Interviewer: A methionine on a helix sits in the middle of the site that this nanobody faces on an antibiotic biosynthesis monooxygenase from Gammaproteobacteria.

The target sequence is: MLAISARIEVASKDIAAYIAAAQSIIEPTHAEPGCHLYAIAVDINLPNVIWITEQWENDDALLAHLAMPHIAEFMAFCGTVEITDMNVIRYDLSAVGPLVLPEA

The starting nanobody is: QVQLQESGGGLVQPGGSLRLSCAASGFIDDGSILSWVRQAPGEGREWVSAIQVINGGAYYADSVKGRFTIARDNVKNTLYLLMDSLKSDDTAVYYCARIRPIGGSISEFKIWGQGTQVTVSS

Modelled complex:
Amino acid sequence: MLAISARIEVASKDIAAYIAAAQSIIEPTHAEPGCHLYAIAVDINLPNVIWITEQWENDDALLAHLAMPHIAEFMAFCGTVEITDMNVIRYDLSAVGPLVLPEA
Amino acid sequence: QVQLQESGGGLVQPGGSLRLSCAASGFIDDGSILSWVRQAPGEGREWVSAIQVINGGAYYADSVKGRFTIARDNVKNTLYLLMDSLKSDDTAVYYCARIRPIGGSISEFKIWGQGTQVTVSS
């Protein structure tokens, strides 16, 4: 199981169009085999910064996701907007479950 | 290090046809998406068509679907846009772009060509 955290900064002139396009890929992505989590949020302090949180069953599920028609169309749209910064981090997960606090 | 150069633009009458070319100098990895984007005078950029390098999947904006065809020659490292049934509102500068949706930074995310003018006028 793996998780992805992506921080994407979009030029202020393009953020509204980016959000509208990004909304269209959420439902199709939830329907993909091996998608455990796919959420897109606007940063509450920086209205032109987008966070994407993802969790995938395995590498095969993630690679299949990147080859989906709705992702290809979204990436083609991203060719029309100015992305000014991008940071995408992968986490390999040994376990997933509810938060249990350690004994202090 | 990838550079893109468009060619094949020109003046055509409505209903005419053109083929645009985009020559790439440098390696295009399988994770790339190659795209045509256009910009009409005084307008924002509009994506037109895209192709996934890994599987050859081709995608089109609704405004051009059925009239335009995207194709890639892997040997020549060249992207094509075959435009049929051209209309006056297809008039724009057409750009080729390479987009990498994978990787951790912006530095290789998107590369543009310089553009080629297409004018559809009677």
């Amino acid at each position: 199981m793996l998780a992805i955290s992506a921080r994407i900064e979009v030029a202020s002139k393009d953020i509204a169009a980016y959000i509208a396009a990004a909304q269209s890929i959420i439902e199709p992505t939830h329907a993909e085999p091996g998608c455990h989590l796919y959420a897109i949020a606007v940063d509450i302090n920086l209205p032109n910064v987008i966070w994407i949180t993802e969790q995938w069953e395995n590498d095969d599920a993630l690679l299949a996701h990147l080859a989906m028609p709705h992702i290809a169309e979204f990436m083609a749209f991203c060719g029309t907007v100015e992305i000014t910064d991008m940071n995408v981090i992968r986490y390999d997960l040994s376990a997933v479950g509810p938060l249990v606090l350690p004994e202090a | 290090q990838v550079q893109l150069q468009e060619s094949g633009g020109g003046l055509v009458q409505p209903g005419g046809s053109l083929r645009l070319s985009c020559a790439a100098s440098g390696f295009i990895d399988d994770g790339s998406i190659l795209s045509w984007v256009r910009q009409a005078p005084g307008e924002g950029r509009e994506w037109v068509s895209a192709i996934q390098v890994i599987n050859g999947g081709a995608y089109y904006a609704d405004s051009v679907k059925g009239r335009f065809t995207i194709a890639r020659d892997n040997v020549k490292n060249t992207l094509y846009l075959l435009m049929d049934s051209l209309k006056s509102d297809d008039t724009a500068v057409y750009y080729c772009a390479r987009i990498r949706p994978i990787g951790g930074s912006i530095s290789e995310f998107k590369i543009w060509g310089q553009g080629t003018q297409v004018t559809v006028s009677s």

How do they meet?

Designer: Every structure and binding outcome here is computed from models of the complex, not measured. Numbering runs sequentially along each chain, without an antibody scheme. That methionine is target Met75, touched by the binder's CDR1 and CDR3 loops. CDR2 lies around target Ala67, framework residues cover target Ala76 and Thr80, and CDR3 extends to the strand carrying target Met86.

Interviewer: How does I106S in the binder's CDR3 affect recognition of the target?

Designer: Ile106 rests against target Ile83, Asp85 and Met86. Predicted recognition looks essentially the same. Serine keeps only the Asp85 contact, suggesting that a large hydrophobic side chain is dispensable here. The parent sequence, meaning the best design so far, stays unchanged.

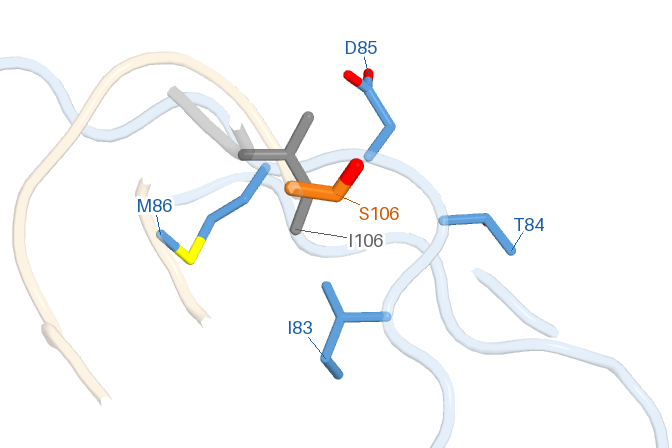
I106S beside target Ile83, Thr84, Asp85 and Met86, with the old side chain gray, the new one orange and target residues blue. In every panel, a dashed line is a polar contact in that particular model; a bond that most other predictions lack is treated as absent in the text.

Interviewer: Is the P101I variant expected to be a stronger binder?

Designer: Pro101, in CDR3, touches target Met75. The variant is predicted to be stronger and becomes the parent sequence. Isoleucine keeps Met75 and adds target Leu66, probably because it reaches farther across this nonpolar patch than proline's compact ring.

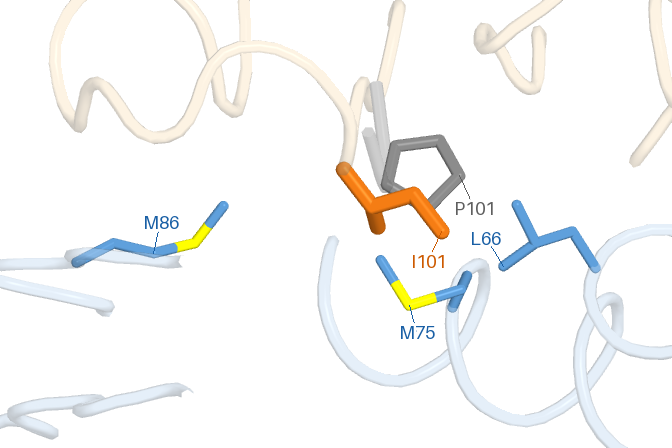
P101I near target Leu66, Met75 and Met86.

Interviewer: With Y59E, S105N and F109L together, is it predicted to bind less or more avidly?

Designer: Tyr59 in CDR2 lies against target Pro69, Ala72 and Glu73. In CDR3, Ser105 grazes target Met86, while Phe109 meets target Met75, Ile83 and Met86. Far less avidly, by prediction, and with no reliable placement on the target. Losing aromatic surface or bringing a negative charge near Glu73 could hurt, but the mutations' effects cannot be separated.

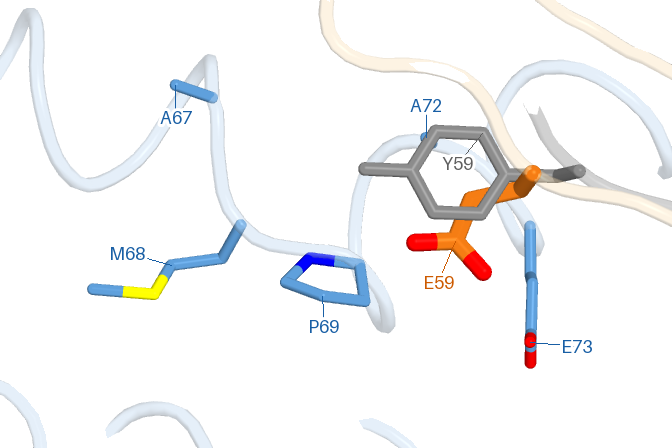
Y59E near target Pro69, Ala72 and Glu73.

Interviewer: What does I33A do to recognition?

Designer: Ile33, in CDR1, sits against target Ala72 and Met75. Predicted recognition suffers badly, and the binding geometry becomes uncertain. Alanine's lone methyl group probably leaves a gap against the helix.

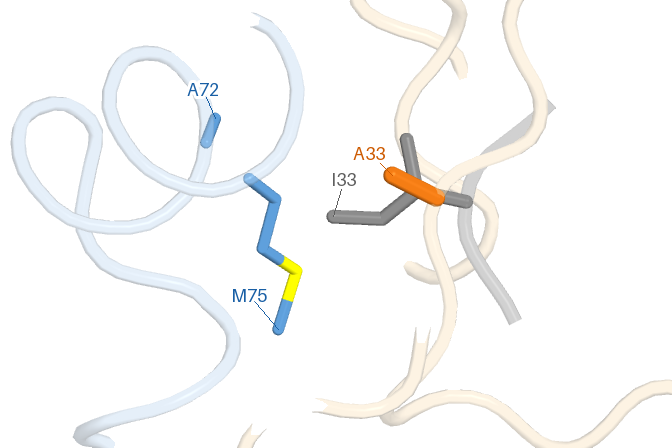
I33A beside target Ala72 and Met75.

Interviewer: Are Q52L, S105L and K110V together expected to make a stronger binder?

Designer: Gln52 in CDR2 hydrogen-bonds to the backbone of target Leu66 and touches Ala67 and Ala72. In CDR3, Ser105 brushes target Met86, and Lys110 hydrogen-bonds to the backbone of target Gly79 and Val81. No, the variant is predicted to be far weaker, without a dependable pose. Each mutation replaces a polar side chain with one unable to hydrogen-bond, though this variant alone cannot say which matters.

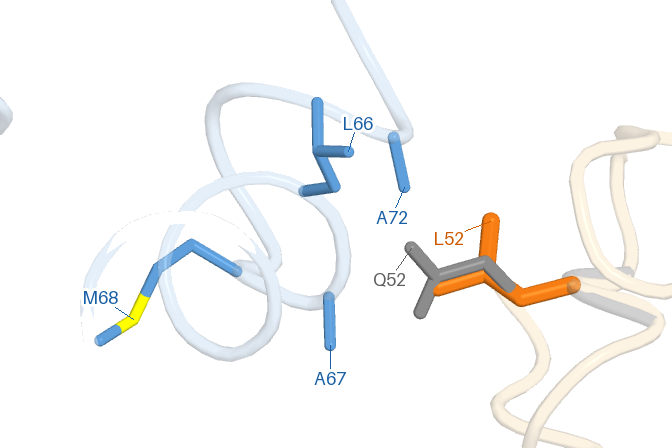
Q52L near target Leu66, Ala67, Met68 and Ala72, with the variant laid onto the parent's pose.

Interviewer: Is the variant with Q52L alone predicted to bind less or more avidly than the parent sequence?

Designer: This isolates the glutamine bonded to target Leu66. Less avidly, the prediction says, and the pose is again uncertain. Leucine has similar bulk but no amide, so the lost backbone hydrogen bond is a likely cause.

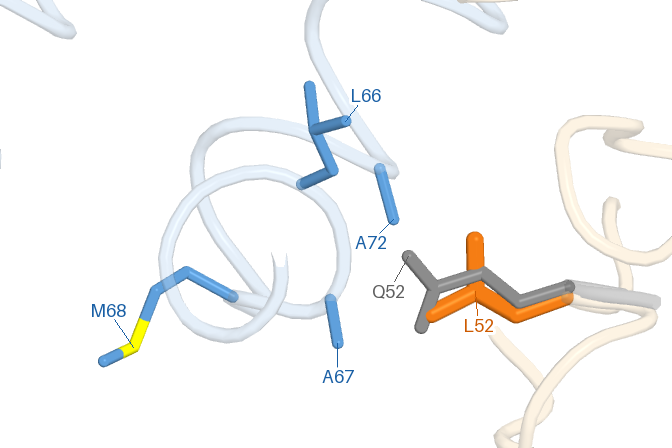
Q52L beside target Leu66, Ala67, Met68 and Ala72.

Interviewer: And how does K110V alone affect recognition?

Designer: Lys110 reaches the backbone of target Gly79 and Val81, where the helix ends. Modelled recognition suffers greatly, leaving no trustworthy contacts to describe. A helix end exposes carbonyl oxygens that suit lysine's positively charged tip, and short, nonpolar valine presumably cannot replace that interaction.

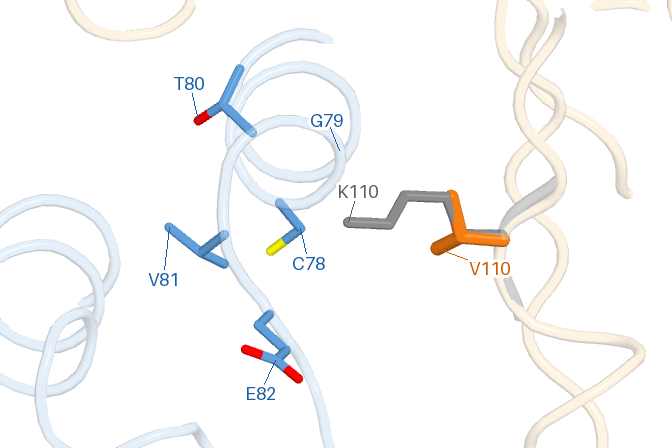
K110V near target Cys78 through Glu82, with the variant laid onto the parent's pose.

Interviewer: Is the I99T variant predicted to be a stronger binder?

Designer: Ile99, in CDR3, presses against target Met75 and Gly79. No, it is expected to be much weaker, and the model settles on no convincing arrangement. Threonine is branched like isoleucine, but smaller and polar, so it may cover the methionine poorly while burying a hydroxyl without a partner.

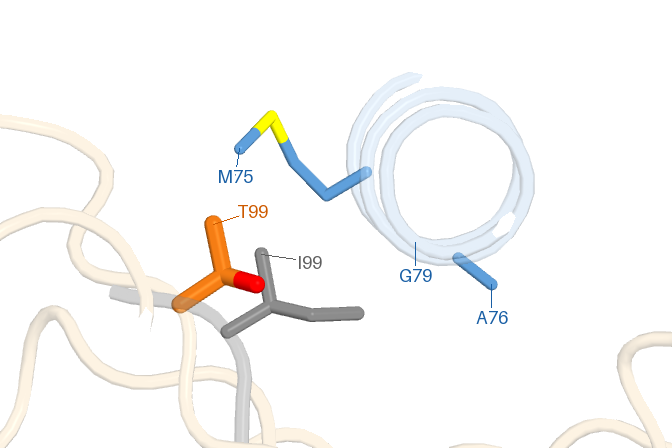
I99T near target Met75, Ala76 and Gly79.

Interviewer: Is the N55Y variant expected to bind less or more avidly?

Designer: Asn55, in CDR2, only skims target Ala67. Less avidly, according to the model. Tyrosine does settle against Ala67, and binder Ile106 gains contact with target Met86, so the contacts do not explain the decline.

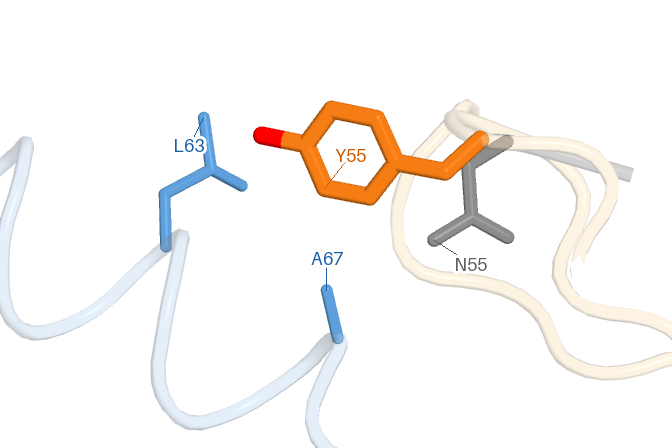
N55Y beside target Leu63 and Ala67.

Interviewer: What is the effect of I101L on recognition?

Designer: Ile101 spans target Leu66 and Met75. Computed recognition is about the same, so isoleucine stays. Leucine keeps those partners, although binder Val37 loses contact with target Thr80. The patch seems to accept either branching pattern in a hydrophobic side chain of this size.

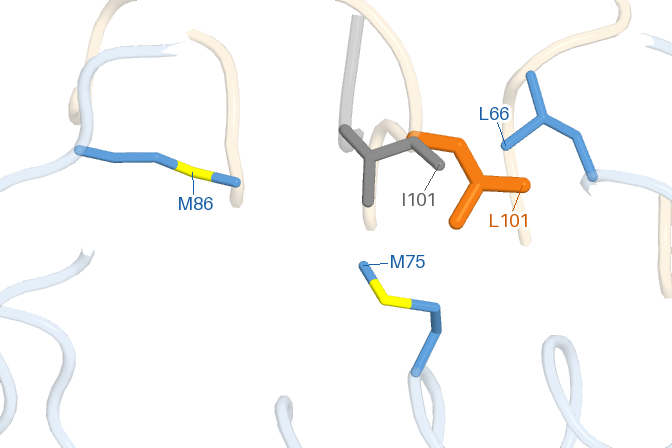
I101L near target Leu66, Met75 and Met86.

Interviewer: Is I33L expected to make a stronger binder?

Designer: Ile33 contacts target Ala72 and Met75. Yes, the variant is predicted to be stronger, and the mutation joins the parent sequence. Leucine keeps those contacts and adds target Ala76, while binder Trp47 gains target Thr80. Taken with the alanine variant, this suggests that the position needs hydrophobic bulk, and that branching farther from the backbone fits the helix better.

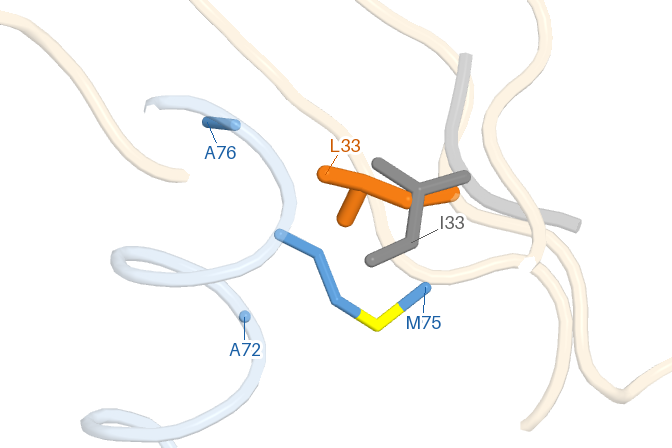
I33L beside target Ala72, Met75 and Ala76.

Interviewer: With I101M, I106K and F109V, is modelled binding less or more avid?

Designer: In this parent's CDR3, Ile101 touches target Met75, Ile106 touches target Ile83, Asp85 and Met86, and Phe109 touches target Cys78, Ile83 and Met86. Predicted binding is far less avid. Binder Met101 adds target Met86, but Lys106 finds no lasting partner, Val109 loses target Cys78, and framework Arg45 loses target Thr80. Thinner hydrophobic packing may be responsible, though no single mutation can be blamed.

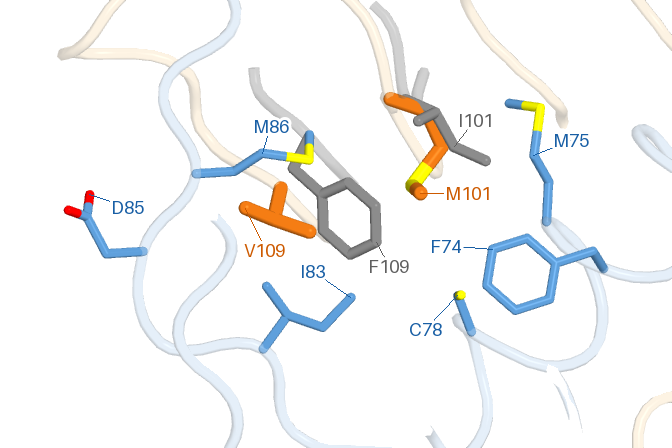
I101M and F109V near target Met75, Cys78, Ile83 and Met86.

Interviewer: How do I102Y, G103A and I106V together affect recognition?

Designer: All are in CDR3. Ile102 touches target Leu66, Gly103 grazes target Val88, and Ile106 lies on target Ile83, Asp85 and Met86. Predicted recognition improves, and all three enter the parent sequence.

Binder Tyr102 nestles among target Ile4, Glu54, Leu62, His65 and Leu66, hydrogen-bonding to Glu54 and His65. Ala103 lightly brushes target Met86 through Val88, and Val106 rests on target Thr84 and Asp85. In CDR2, Gln52 and Asn55 gain hydrogen bonds to the backbone of target Met68 and Ala67, respectively, and Ile54 meets target Leu63. Tyrosine's ring and hydroxyl plausibly suit this partly polar pocket, but its contribution is not isolated.

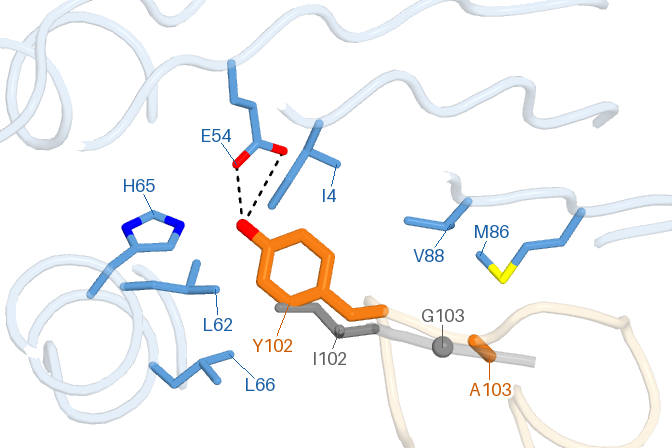
I102Y and G103A near target Ile4, Glu54, Leu62, His65, Leu66, Met86 and Val88.

Interviewer: Is the V106W variant predicted to be a stronger binder?

Designer: Val106 sits on the target strand at Thr84 and Asp85. No, it is modelled as weaker. Tryptophan keeps those contacts and adds target Ile83, and its backbone hydrogen-bonds to that of target Met86. Those gains do not explain the result, though the large ring may be awkward for the loop to accommodate.

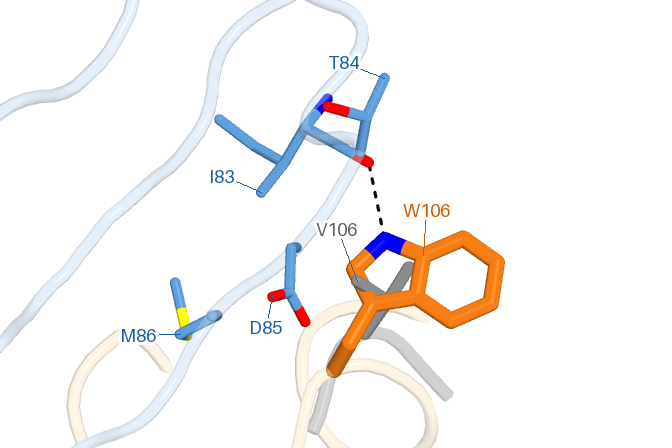
V106W beside target Ile83, Thr84, Asp85 and Met86.

Interviewer: Is a variant with G31D, L33I and V106L expected to bind less or more avidly?

Designer: In CDR1, Gly31 lies just within reach of target Leu66 and Met75, and Leu33 covers target Ala72, Met75 and Ala76. Val106 touches target Thr84 and Asp85. Less avidly, by prediction.

Binder Asp31 only brushes target Leu66, Ile33 keeps just target Ala72, and Leu106 adds target Ile83. Binder Val37, Trp47 and Tyr59 gain contacts, while Ile54 loses target Leu63 and Phe109 loses target Cys78. Reversing the favorable I33L mutation probably contributes, but the others may too.

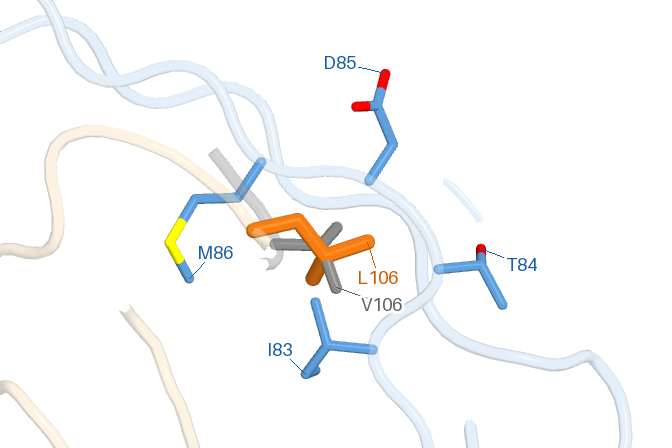
V106L beside target Ile83, Thr84, Asp85 and Met86.

Interviewer: What does G104A do to recognition?

Designer: Gly104, in CDR3, makes only glancing contact with target Met86, Asn87 and Val88. Predicted recognition is essentially unchanged, so glycine stays. Alanine skims the same residues, and its methyl group apparently adds little.

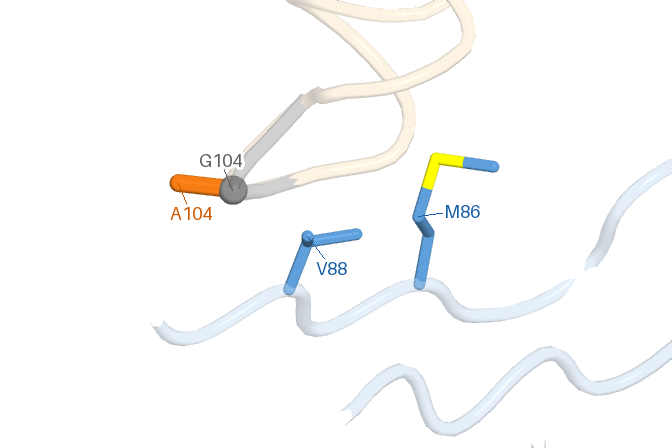
G104A near target Met86 and Val88.

Interviewer: Which design ranks best overall?

Designer: The one carrying P101I, I33L, I102Y, G103A and I106V. It is predicted to bind far better than the start, with a confidently modelled interface.

Its sequence is: QVQLQESGGGLVQPGGSLRLSCAASGFIDDGSLLSWVRQAPGEGREWVSAIQVINGGAYYADSVKGRFTIARDNVKNTLYLLMDSLKSDDTAVYYCARIRIYAGSVSEFKIWGQGTQVTVSS

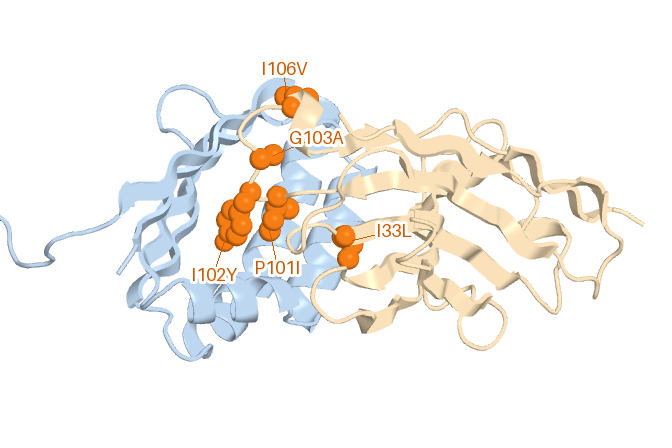
The whole final complex, with the target pale blue, the binder pale orange and side chains that differ from the start as orange spheres.

Interviewer: What does this target want from a binder?

Designer: The predictions favor well-fitted hydrophobic side chains around target Met75: leucine at binder position 33, isoleucine at 99, and isoleucine or leucine at 101. On either side, they favor hydrogen-bond donors that reach the target backbone, namely binder Gln52 and Lys110.

They also favor designs with aromatic Tyr59, Tyr102 and Phe109, with the Tyr102 hydroxyl reaching target Glu54 and His65, although that evidence comes only from combined mutations. Binder position 104 tolerates glycine or alanine, and 106 accepts small or medium side chains.

They argue against shrinking binder residue 33, putting a small polar residue at 99, making 52 or 110 nonpolar, and placing bulky rings at 55 or 106, where extra contact comes with weaker predicted binding.